# Fitting a helical minibinder to a clostridial MobA/VirD2-like protein

The starting design is an 81-residue minibinder that lays three helices against its target, a MobA/VirD2-like nuclease domain-containing protein from Clostridia. The target sequence shown may be one domain of that protein.

Target: MILANLIYISDPSAYTNDNAIPNTINYITRHNDENIFYYGNWPPTPDSAIELFKHLRSHLSLTKRYECRQQLQHFWITFDSSSAPDFINTFANDIALIFAPLFPICLATHDKIYHPHTHFVVSTTSILSSQKPLIGKVWDNYLAQVCELALTRYDIHLTVKPKTNTVIQK

Starting design: SRKEAQEKVNEAQREVLEVYLEDGDEYKILKILTKLYLSLEGEIGSEFLLEKLKDSAKEVNIDFDEVMEEAEEEVEEEEEE

Computed backbone of the complex, before any changes:
Amino acid sequence: MILANLIYISDPSAYTNDNAIPNTINYITRHNDENIFYYGNWPPTPDSAIELFKHLRSHLSLTKRYECRQQLQHFWITFDSSSAPDFINTFANDIALIFAPLFPICLATHDKIYHPHTHFVVSTTSILSSQKPLIGKVWDNYLAQVCELALTRYDIHLTVKPKTNTVIQK
Amino acid sequence: SRKEAQEKVNEAQREVLEVYLEDGDEYKILKILTKLYLSLEGEIGSEFLLEKLKDSAKEVNIDFDEVMEEAEEEVEEEEEE
Repeated sequence: MILANLIYISDPSAYTNDNAIPNTINYITRHNDENIFYYGNWPPTPDSAIELFKHLRSHLSLTKRYECRQQLQHFWITFDSSSAPDFINTFANDIALIFAPLFPICLATHDKIYHPHTHFVVSTTSILSSQKPLIGKVWDNYLAQVCELALTRYDIHLTVKPKTNTVIQK
Repeated sequence: SRKEAQEKVNEAQREVLEVYLEDGDEYKILKILTKLYLSLEGEIGSEFLLEKLKDSAKEVNIDFDEVMEEAEEEVEEEEEE
């Protein structure tokens, strides 16, 4: 059994301003680009991901089916041990594939210190306009699916920890 | 493989965005994503995706059985090439 944490920003007001999408995507992708992965956008760059996230909100908000002030979900996964498993990027991309068909996502693994961690930024607006936004009950449902994947395929026990607006400011 | 799954997701999302530029036909969009489900069947998250597609079809009064039947026919035709 590997012990790991999934931490997410639970204060939706942190991602409601005009710069939430570019600031957050640029923040997680600011380092080593060998460990950065994109789902939904092309080419595989921060700028195209920012464009896609913004386009979905501006285009699909015109249908007005679902309103959502929170523009993205930001979460990261850390392992309790200082010697993280070799499969971190494989595991992270499997997690991304849970979200990616309906919600554009990008992720980056920061291996700067003894405790590498993977950051994920997910659009709360789906590519499918009839899909409710990735908040509340929908978000909880996706987190449960992530925890199930971690346990059943990787023998990883994920502890989910909501965190108020203290990691990514602005 | 994961690289193949990533490419399939990106291709499907590009097709969906093009439908929005044309007419935004929700039936066409659901069919594209259902074909994605079929191409990912047995892979991580495929059953979860199917569940979400069924819920979305119900939300907009689209007969998902029709969408699935058409998607299956199109996938079979493409595989025979």

The binder's first helix runs from target D94 past A100 to I127. Its second helix sets leucines against target P101 and L128, the following loop reaches target L149 and R153, and the third helix extends from target Y142 to S130.

All structures here are computer models, and every effect on binding is predicted from them rather than measured. Each trial makes two changes to the binder, starting from the best design so far.

## The loop, the third helix and the first helix

Trial 1 makes I44->K and F48->L. Binder I44 rests against target D94, L149 and R153, and F48 against target I98, N141, Y142 and Q145. If these changes are made, the binder is predicted to bind worse, so they are dropped. K44 keeps the same neighbors but brings a positive charge close to target R153, while L48 reaches only Y142 and Q145. Repulsion and reduced coverage could both contribute.

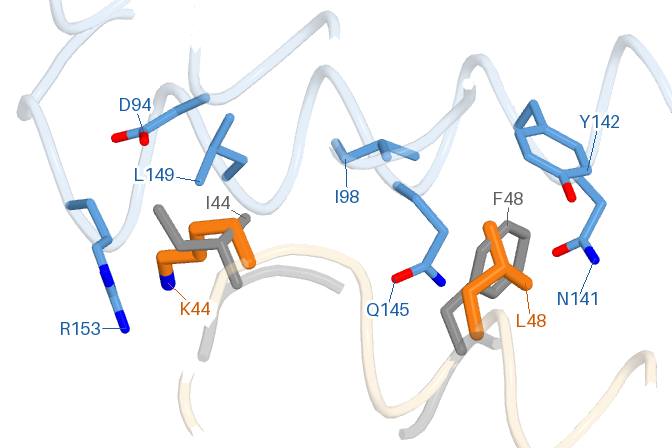
I44->K and F48->L near target D94, Y142, Q145 and R153, with old side chains gray, new ones orange and target residues blue. Each close-up shows one of several predicted models, with close polar atoms joined by dashes; the text counts only contacts that most of the models share.

Trial 2 combines Q6->I with F48->Q. Binder Q6 hydrogen-bonds to the backbone of target Y38 and leans on Y39, while F48 covers the patch around target Y142. The modeled complex suggests that the pair greatly loosens binding, and it is discarded. I6 touches target Y39 and N93 but cannot make the hydrogen bond. Q48 bonds to target Q145 and gives up the ring's packing, probably a poor exchange on a partly nonpolar surface.

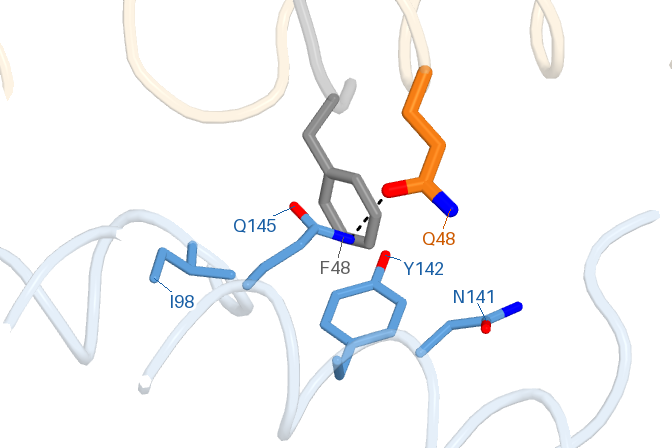
F48->Q beside target I98, N141, Y142 and Q145.

Trial 3 tries I44->P, beside target L149 and R153, and F48->K, beside target Y142. The prediction flags a large possible loss of affinity, and neither change is kept. P44 retains the isoleucine's contacts and adds target I98, but K48 touches only Q145. Suspicion falls on the lysine, whose charge is ill suited to replacing a hydrophobic ring.

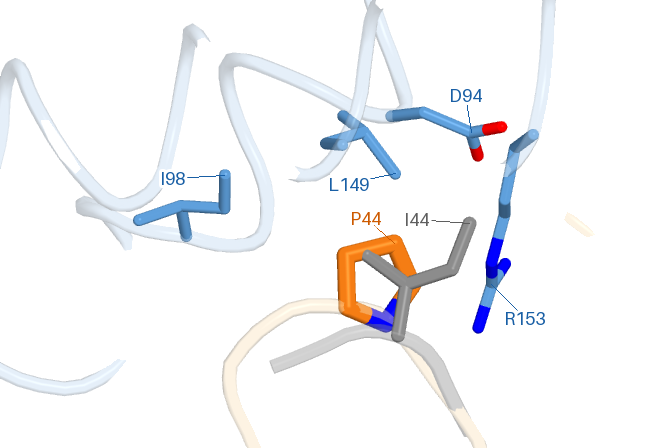
I44->P among target D94, I98, L149 and R153.

Trial 4 makes R14->P and E43->H, at binder residues that only graze target W42 and R153, respectively. With these changes, the binder is expected to grip about as well as before, and the starting design stays. Neither new residue makes lasting contact with the target. Both positions appear peripheral, although proline inside a helix generally puts the fold at risk.

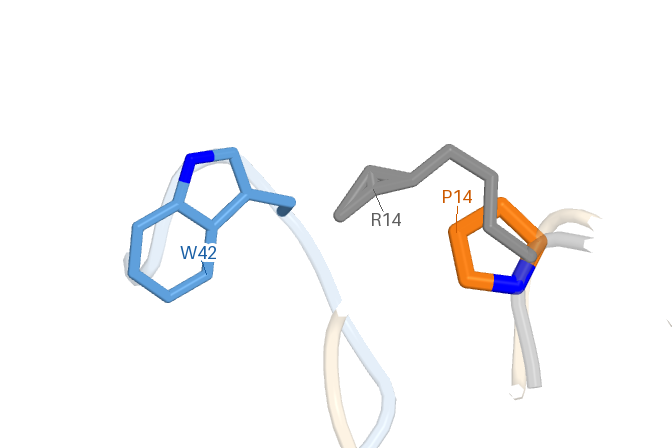
R14->P near target W42.

Trial 5 pairs I44->P with L49->F. Binder I44 lies against target D94, L149 and R153, and L49 against target P101 and L102. Following these changes, the complex shows improved predicted binding, and both are carried forward. Each new residue keeps its predecessor's partners, and the backbone of binder G42 gains a hydrogen bond to target R153. Proline may steady the loop, and phenylalanine may cover the nonpolar surface more fully, but their contributions cannot be separated.

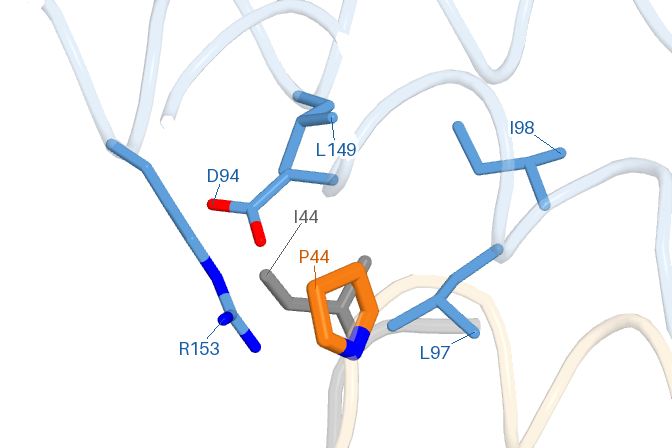
I44->P with target D94, L97, I98, L149 and R153.

Trial 6 makes N10->M and F48->L. Binder N10 hydrogen-bonds to the backbone of target G40, and F48 now touches target N141, Y142 and Q145. If both are replaced, the binder is predicted to bind about equally well, so the best design so far stands. M10 trades the hydrogen bond for contact with target W42, and L48 holds Y142 and Q145. Leucine seems tolerable here, which points toward K44 as the problem in trial 1, unless methionine is masking a loss.

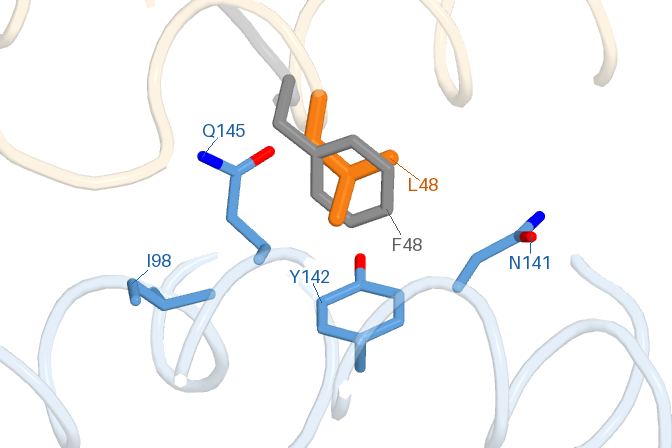
F48->L facing target I98, N141, Y142 and Q145.

## The middle of the interface and its flanks

Trial 7 introduces V9->Y and L33->M. Binder V9 sits on target A100, and L33 on target L128. The modeled complex suggests that these changes loosen binding sharply, and they are rejected. Y9 spreads across target Y39, A100 and P101, while M33 moves from L128 to P101. Binder L30 and L36 also lose their target contacts, so the new side chains may be disturbing the seating of the second helix.

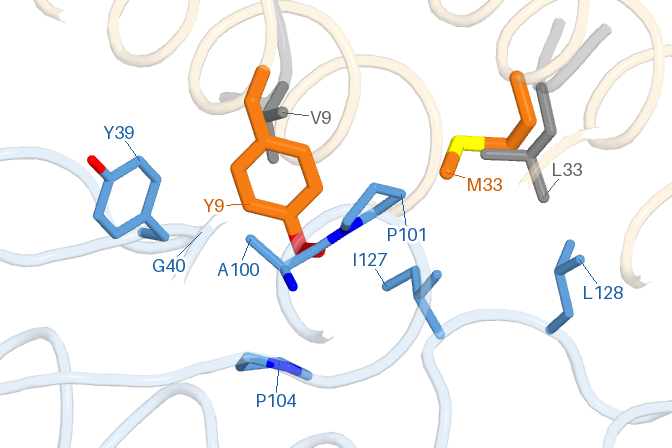
V9->Y and L33->M around target Y39, A100, P101 and L128.

Trial 8 makes E26->R and F48->Y. Binder E26 brushes target R65 and S129, and F48 meets target N141, Y142 and Q145. The prediction warns of a large affinity loss, so the pair is dropped. R26 hydrogen-bonds to target S129, while Y48 keeps Y142 and Q145 but loses N141. The added hydroxyl may be hard to accommodate, or arginine may be unwelcome near target R65.

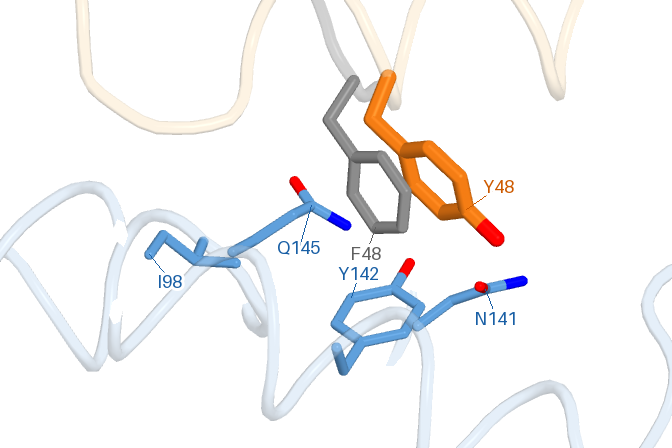
F48->Y against target I98, N141, Y142 and Q145.

Trial 9 tests R2->E and V60->F. Binder R2 touches target N93 and forms a salt bridge with D94, while V60 has only slight contact with target R65 and S130. With these changes, the binder is expected to grip far worse, and neither is retained. E2 finds target F37 and T90, and F60 rests on S130, but the salt bridge is gone. Reversing the charge near an aspartate is a plausible cause, though the bulky phenylalanine could share responsibility.

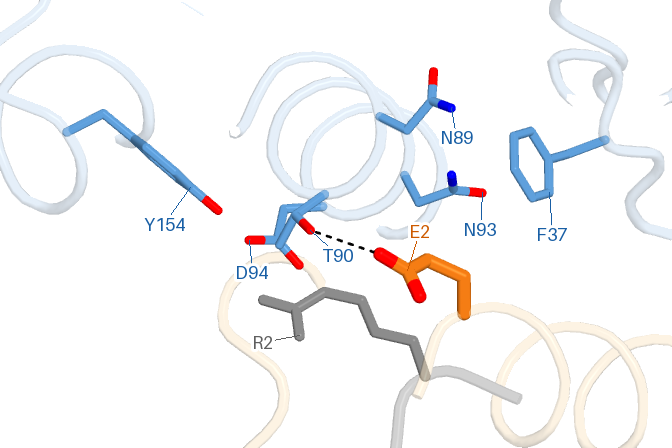
R2->E near target F37, T90, N93 and D94.

Trial 10 makes E43->L and F49->Y. Binder E43 skims target L97 and R153, and F49 lies on target P101 and L102. Following these changes, predicted binding is essentially unchanged, and the best design so far remains. L43 stays at the margin, and Y49 keeps both partners. The two aromatic rings appear to do the same job.

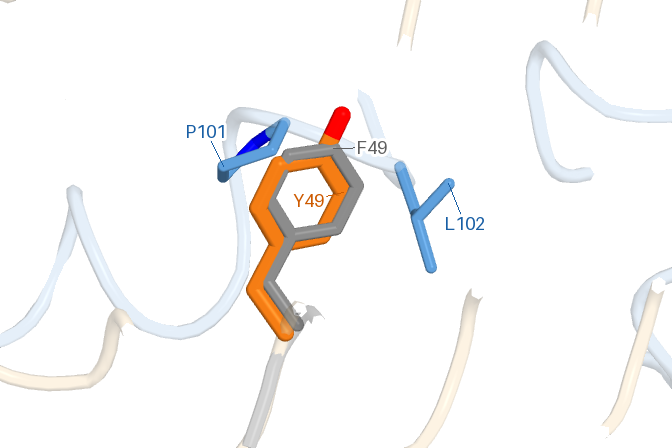
F49->Y over target P101 and L102.

Trial 11 combines R2->H with Q13->Y. Binder R2 pairs with target D94, while Q13 touches target I127 and hydrogen-bonds to the backbone of A100. If these changes are made, the binder is predicted to bind better, and both are carried forward. H2 hydrogen-bonds to target D94 and touches T90 and N93. Y13 preserves the glutamine's contacts, reaches target G40, L52 and P104, and adds a hydrogen bond to the backbone of F103. A ring that fills space while its hydroxyl meets the backbone is an attractive explanation, although tyrosine is not tested alone.

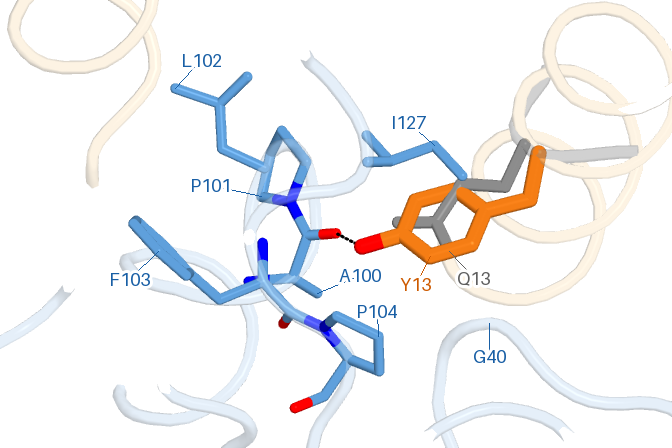
Q13->Y among target G40, A100, F103, P104 and I127.

Trial 12 makes A5->N and E43->A. Binder A5 rests on target L97, and E43 lies at the fringe of target L97 and R153. The modeled complex suggests little change in binding, so the pair is not adopted. N5 still touches L97 and A43 remains marginal. Binder H2 loses its hydrogen bond to target D94, suggesting that this bond is dispensable or offset by small gains elsewhere.

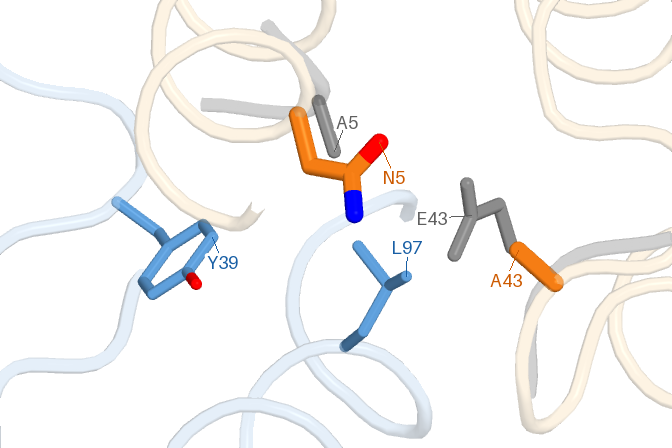
A5->N and E43->A, with target Y39 and L97.

## Around target P101 and the I127–S130 loop

Trial 13 tries L53->W and E59->Y. Binder L53 just reaches target L128, and E59 hydrogen-bonds to target Y66. The prediction flags a large possible drop in affinity, and both are discarded. W53 touches target L102, while Y59 exchanges the hydrogen bond for contact with target R65 and S130. Binder S56 loses touch with target L128 and S130, so the added bulk may be displacing the third helix.

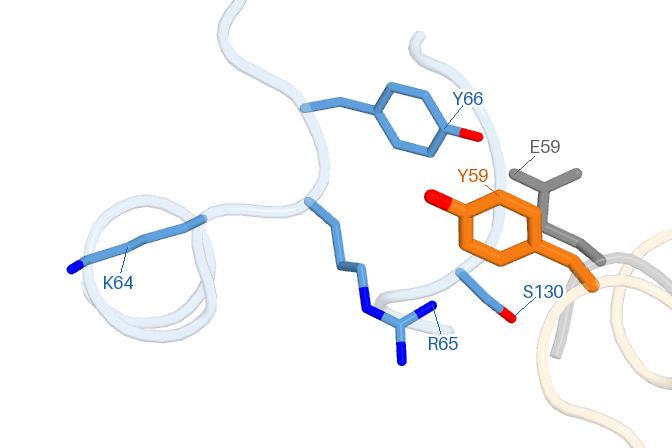
E59->Y beside target K64, R65, Y66 and S130.

Trial 14 makes P44->S and K52->R. Binder P44 meets target D94, L149 and R153, and K52 lies along target L102 and Y142. With these changes, the binder is expected to grip about the same, and they are not kept. S44 leaves L149 but hydrogen-bonds to D94 and R153, while R52 retains the lysine's partners. Polar bonds may compensate for lost packing at position 44.

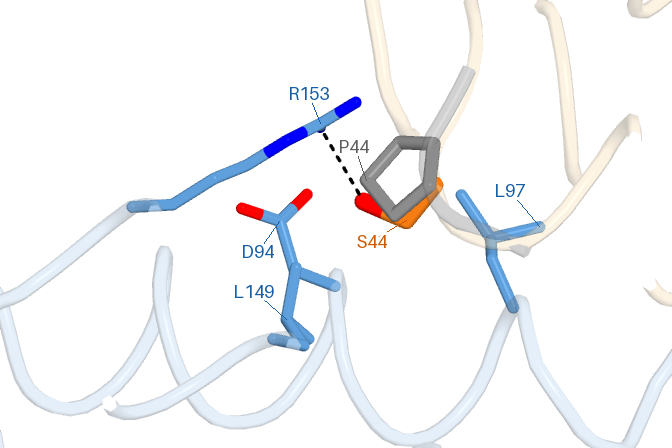
P44->S near target D94, L97, L149 and R153.

Trial 15 introduces V9->P and Y13->I. Binder V9 touches target A100, and Y13 reaches between target G40, L52, P104 and I127. Following these changes, the complex shows severely impaired predicted binding, and they are rejected. P9 still meets A100, but I13 keeps only G40 and I127 and loses the hydrogen bonds to the target backbone. Binder L17 and L33 also leave target I127. Both the missing ring and a proline-distorted helix could explain the result.

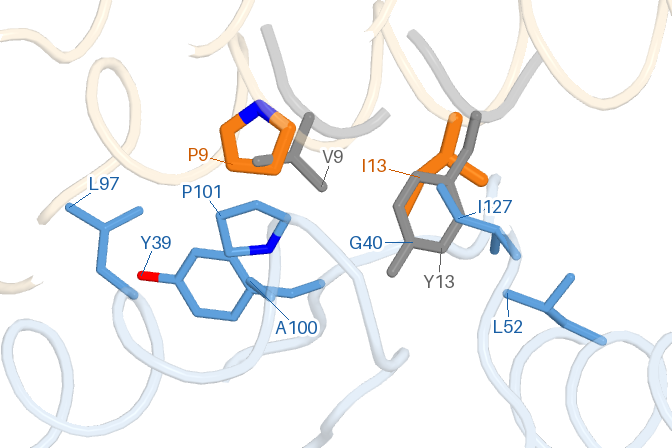
Y13->I and V9->P amid target G40, L52, A100 and I127.

Trial 16 pairs F49->Y with L53->R. Binder F49 covers target P101 and L102, and L53 lightly contacts target L128. If both changes are made, the binder is predicted to bind far worse, so neither is kept. R53 hydrogen-bonds to the backbone of target P101 and touches L102, which Y49 no longer reaches. Since Y49 is tolerated in trial 10, arginine is the likelier cause, perhaps by crowding a nonpolar site with a long, charged side chain.

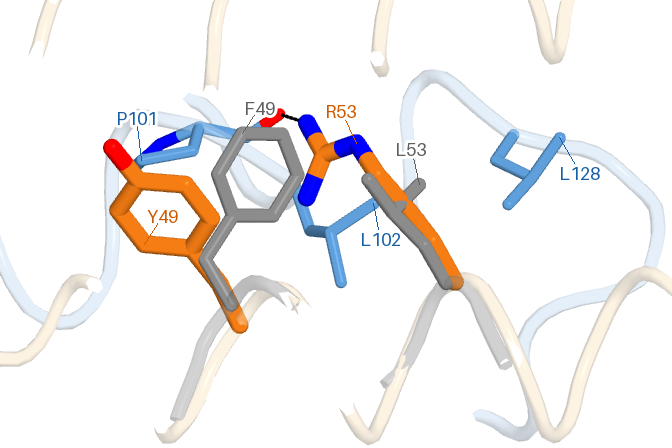
F49->Y and L53->R around target P101, L102 and L128.

Trial 17 makes E26->D and F49->Y. Binder E26 grazes target S129, and F49 rests on target P101 and L102. The modeled complex suggests that binding stays about the same, leaving the best design so far in place. D26 forms a salt bridge with target R65, possibly too exposed to add much. With binder L53 intact, Y49 again keeps both partners, supporting the reading of trial 16.

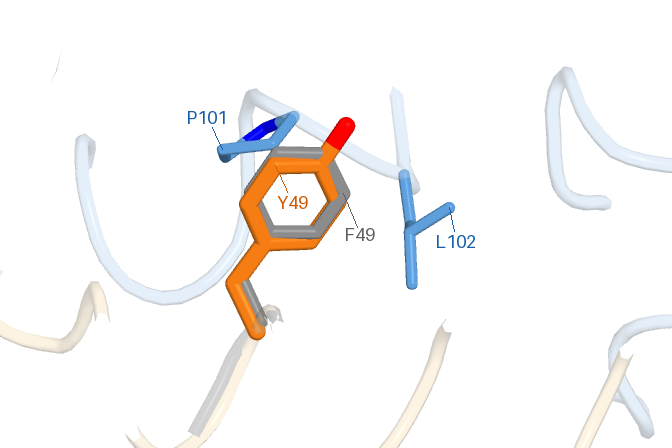
F49->Y next to target P101 and L102.

Trial 18 tests Y20->K and D55->N. Binder Y20 lies against target H59 and L60 and hydrogen-bonds to the backbone of I127 and S129, while D55 has no lasting target contact. The prediction flags little effect on affinity, and the pair is not adopted. K20 loses the ring's packing but still bonds to I127 and S129, and N55 stays clear of the target. The hydrogen bonds may matter more here than the ring.

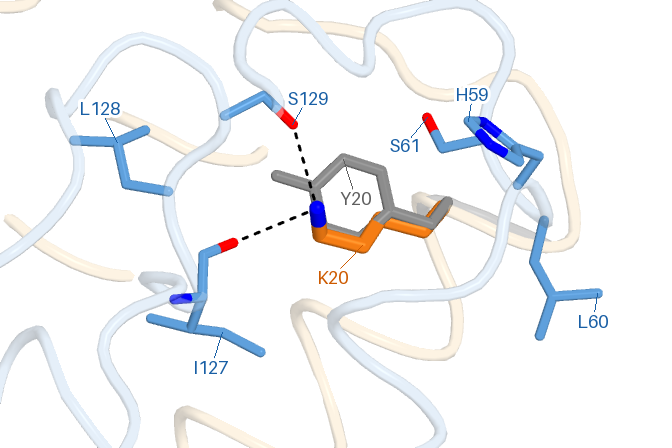
Y20->K near target H59, L60, I127 and S129.

## The complex as a whole

The best design overall comes from trial 11 and carries R2->H, Q13->Y, I44->P and L49->F. It is predicted to bind far better than the starting design, and its interface is modeled with confidence.

Final design: SHKEAQEKVNEAYREVLEVYLEDGDEYKILKILTKLYLSLEGEPGSEFFLEKLKDSAKEVNIDFDEVMEEAEEEVEEEEEE

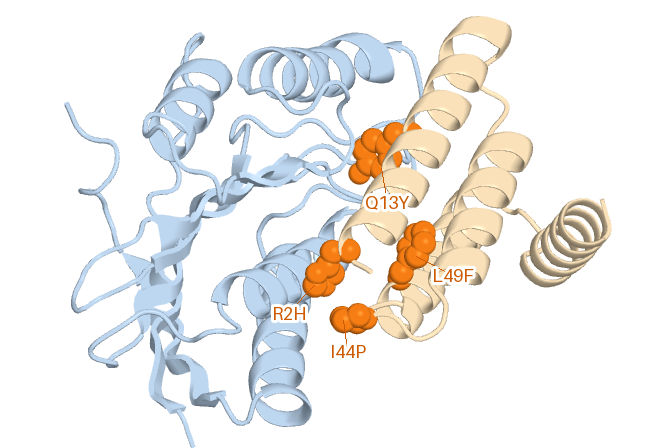
The whole final complex, with the target pale blue, the binder pale orange and side chains that differ from the start as orange spheres.

## What this target wants from a binder

Because the changes come in pairs, preferences at single positions are inferences. The predictions favor a largely hydrophobic center: valine at binder position 9 on target A100, phenylalanine or tyrosine at 49 on target P101 and L102, and leucines at 30 and 33 on target L128. They favor tyrosine at 13, where it combines packing with hydrogen bonds to the target backbone. Position 48 suits phenylalanine, or possibly leucine, against target Y142 and Q145.

Toward the edges, the predictions allow more variety. Binder position 2 takes histidine or arginine near target D94, position 44 takes proline or serine, and position 20 takes tyrosine or lysine, both able to bond to the target's I127–S129 stretch. Position 52 accepts lysine or arginine, and 14, 43 and 55 appear to matter little.

The predictions argue against glutamine, lysine or tyrosine at binder position 48, tyrosine or proline at 9, and tryptophan or arginine at 53. They also discourage charges that match a nearby target residue, such as glutamate at 2 near D94 or lysine at 44 near R153. New contacts are best sought where they leave the neighboring ones intact.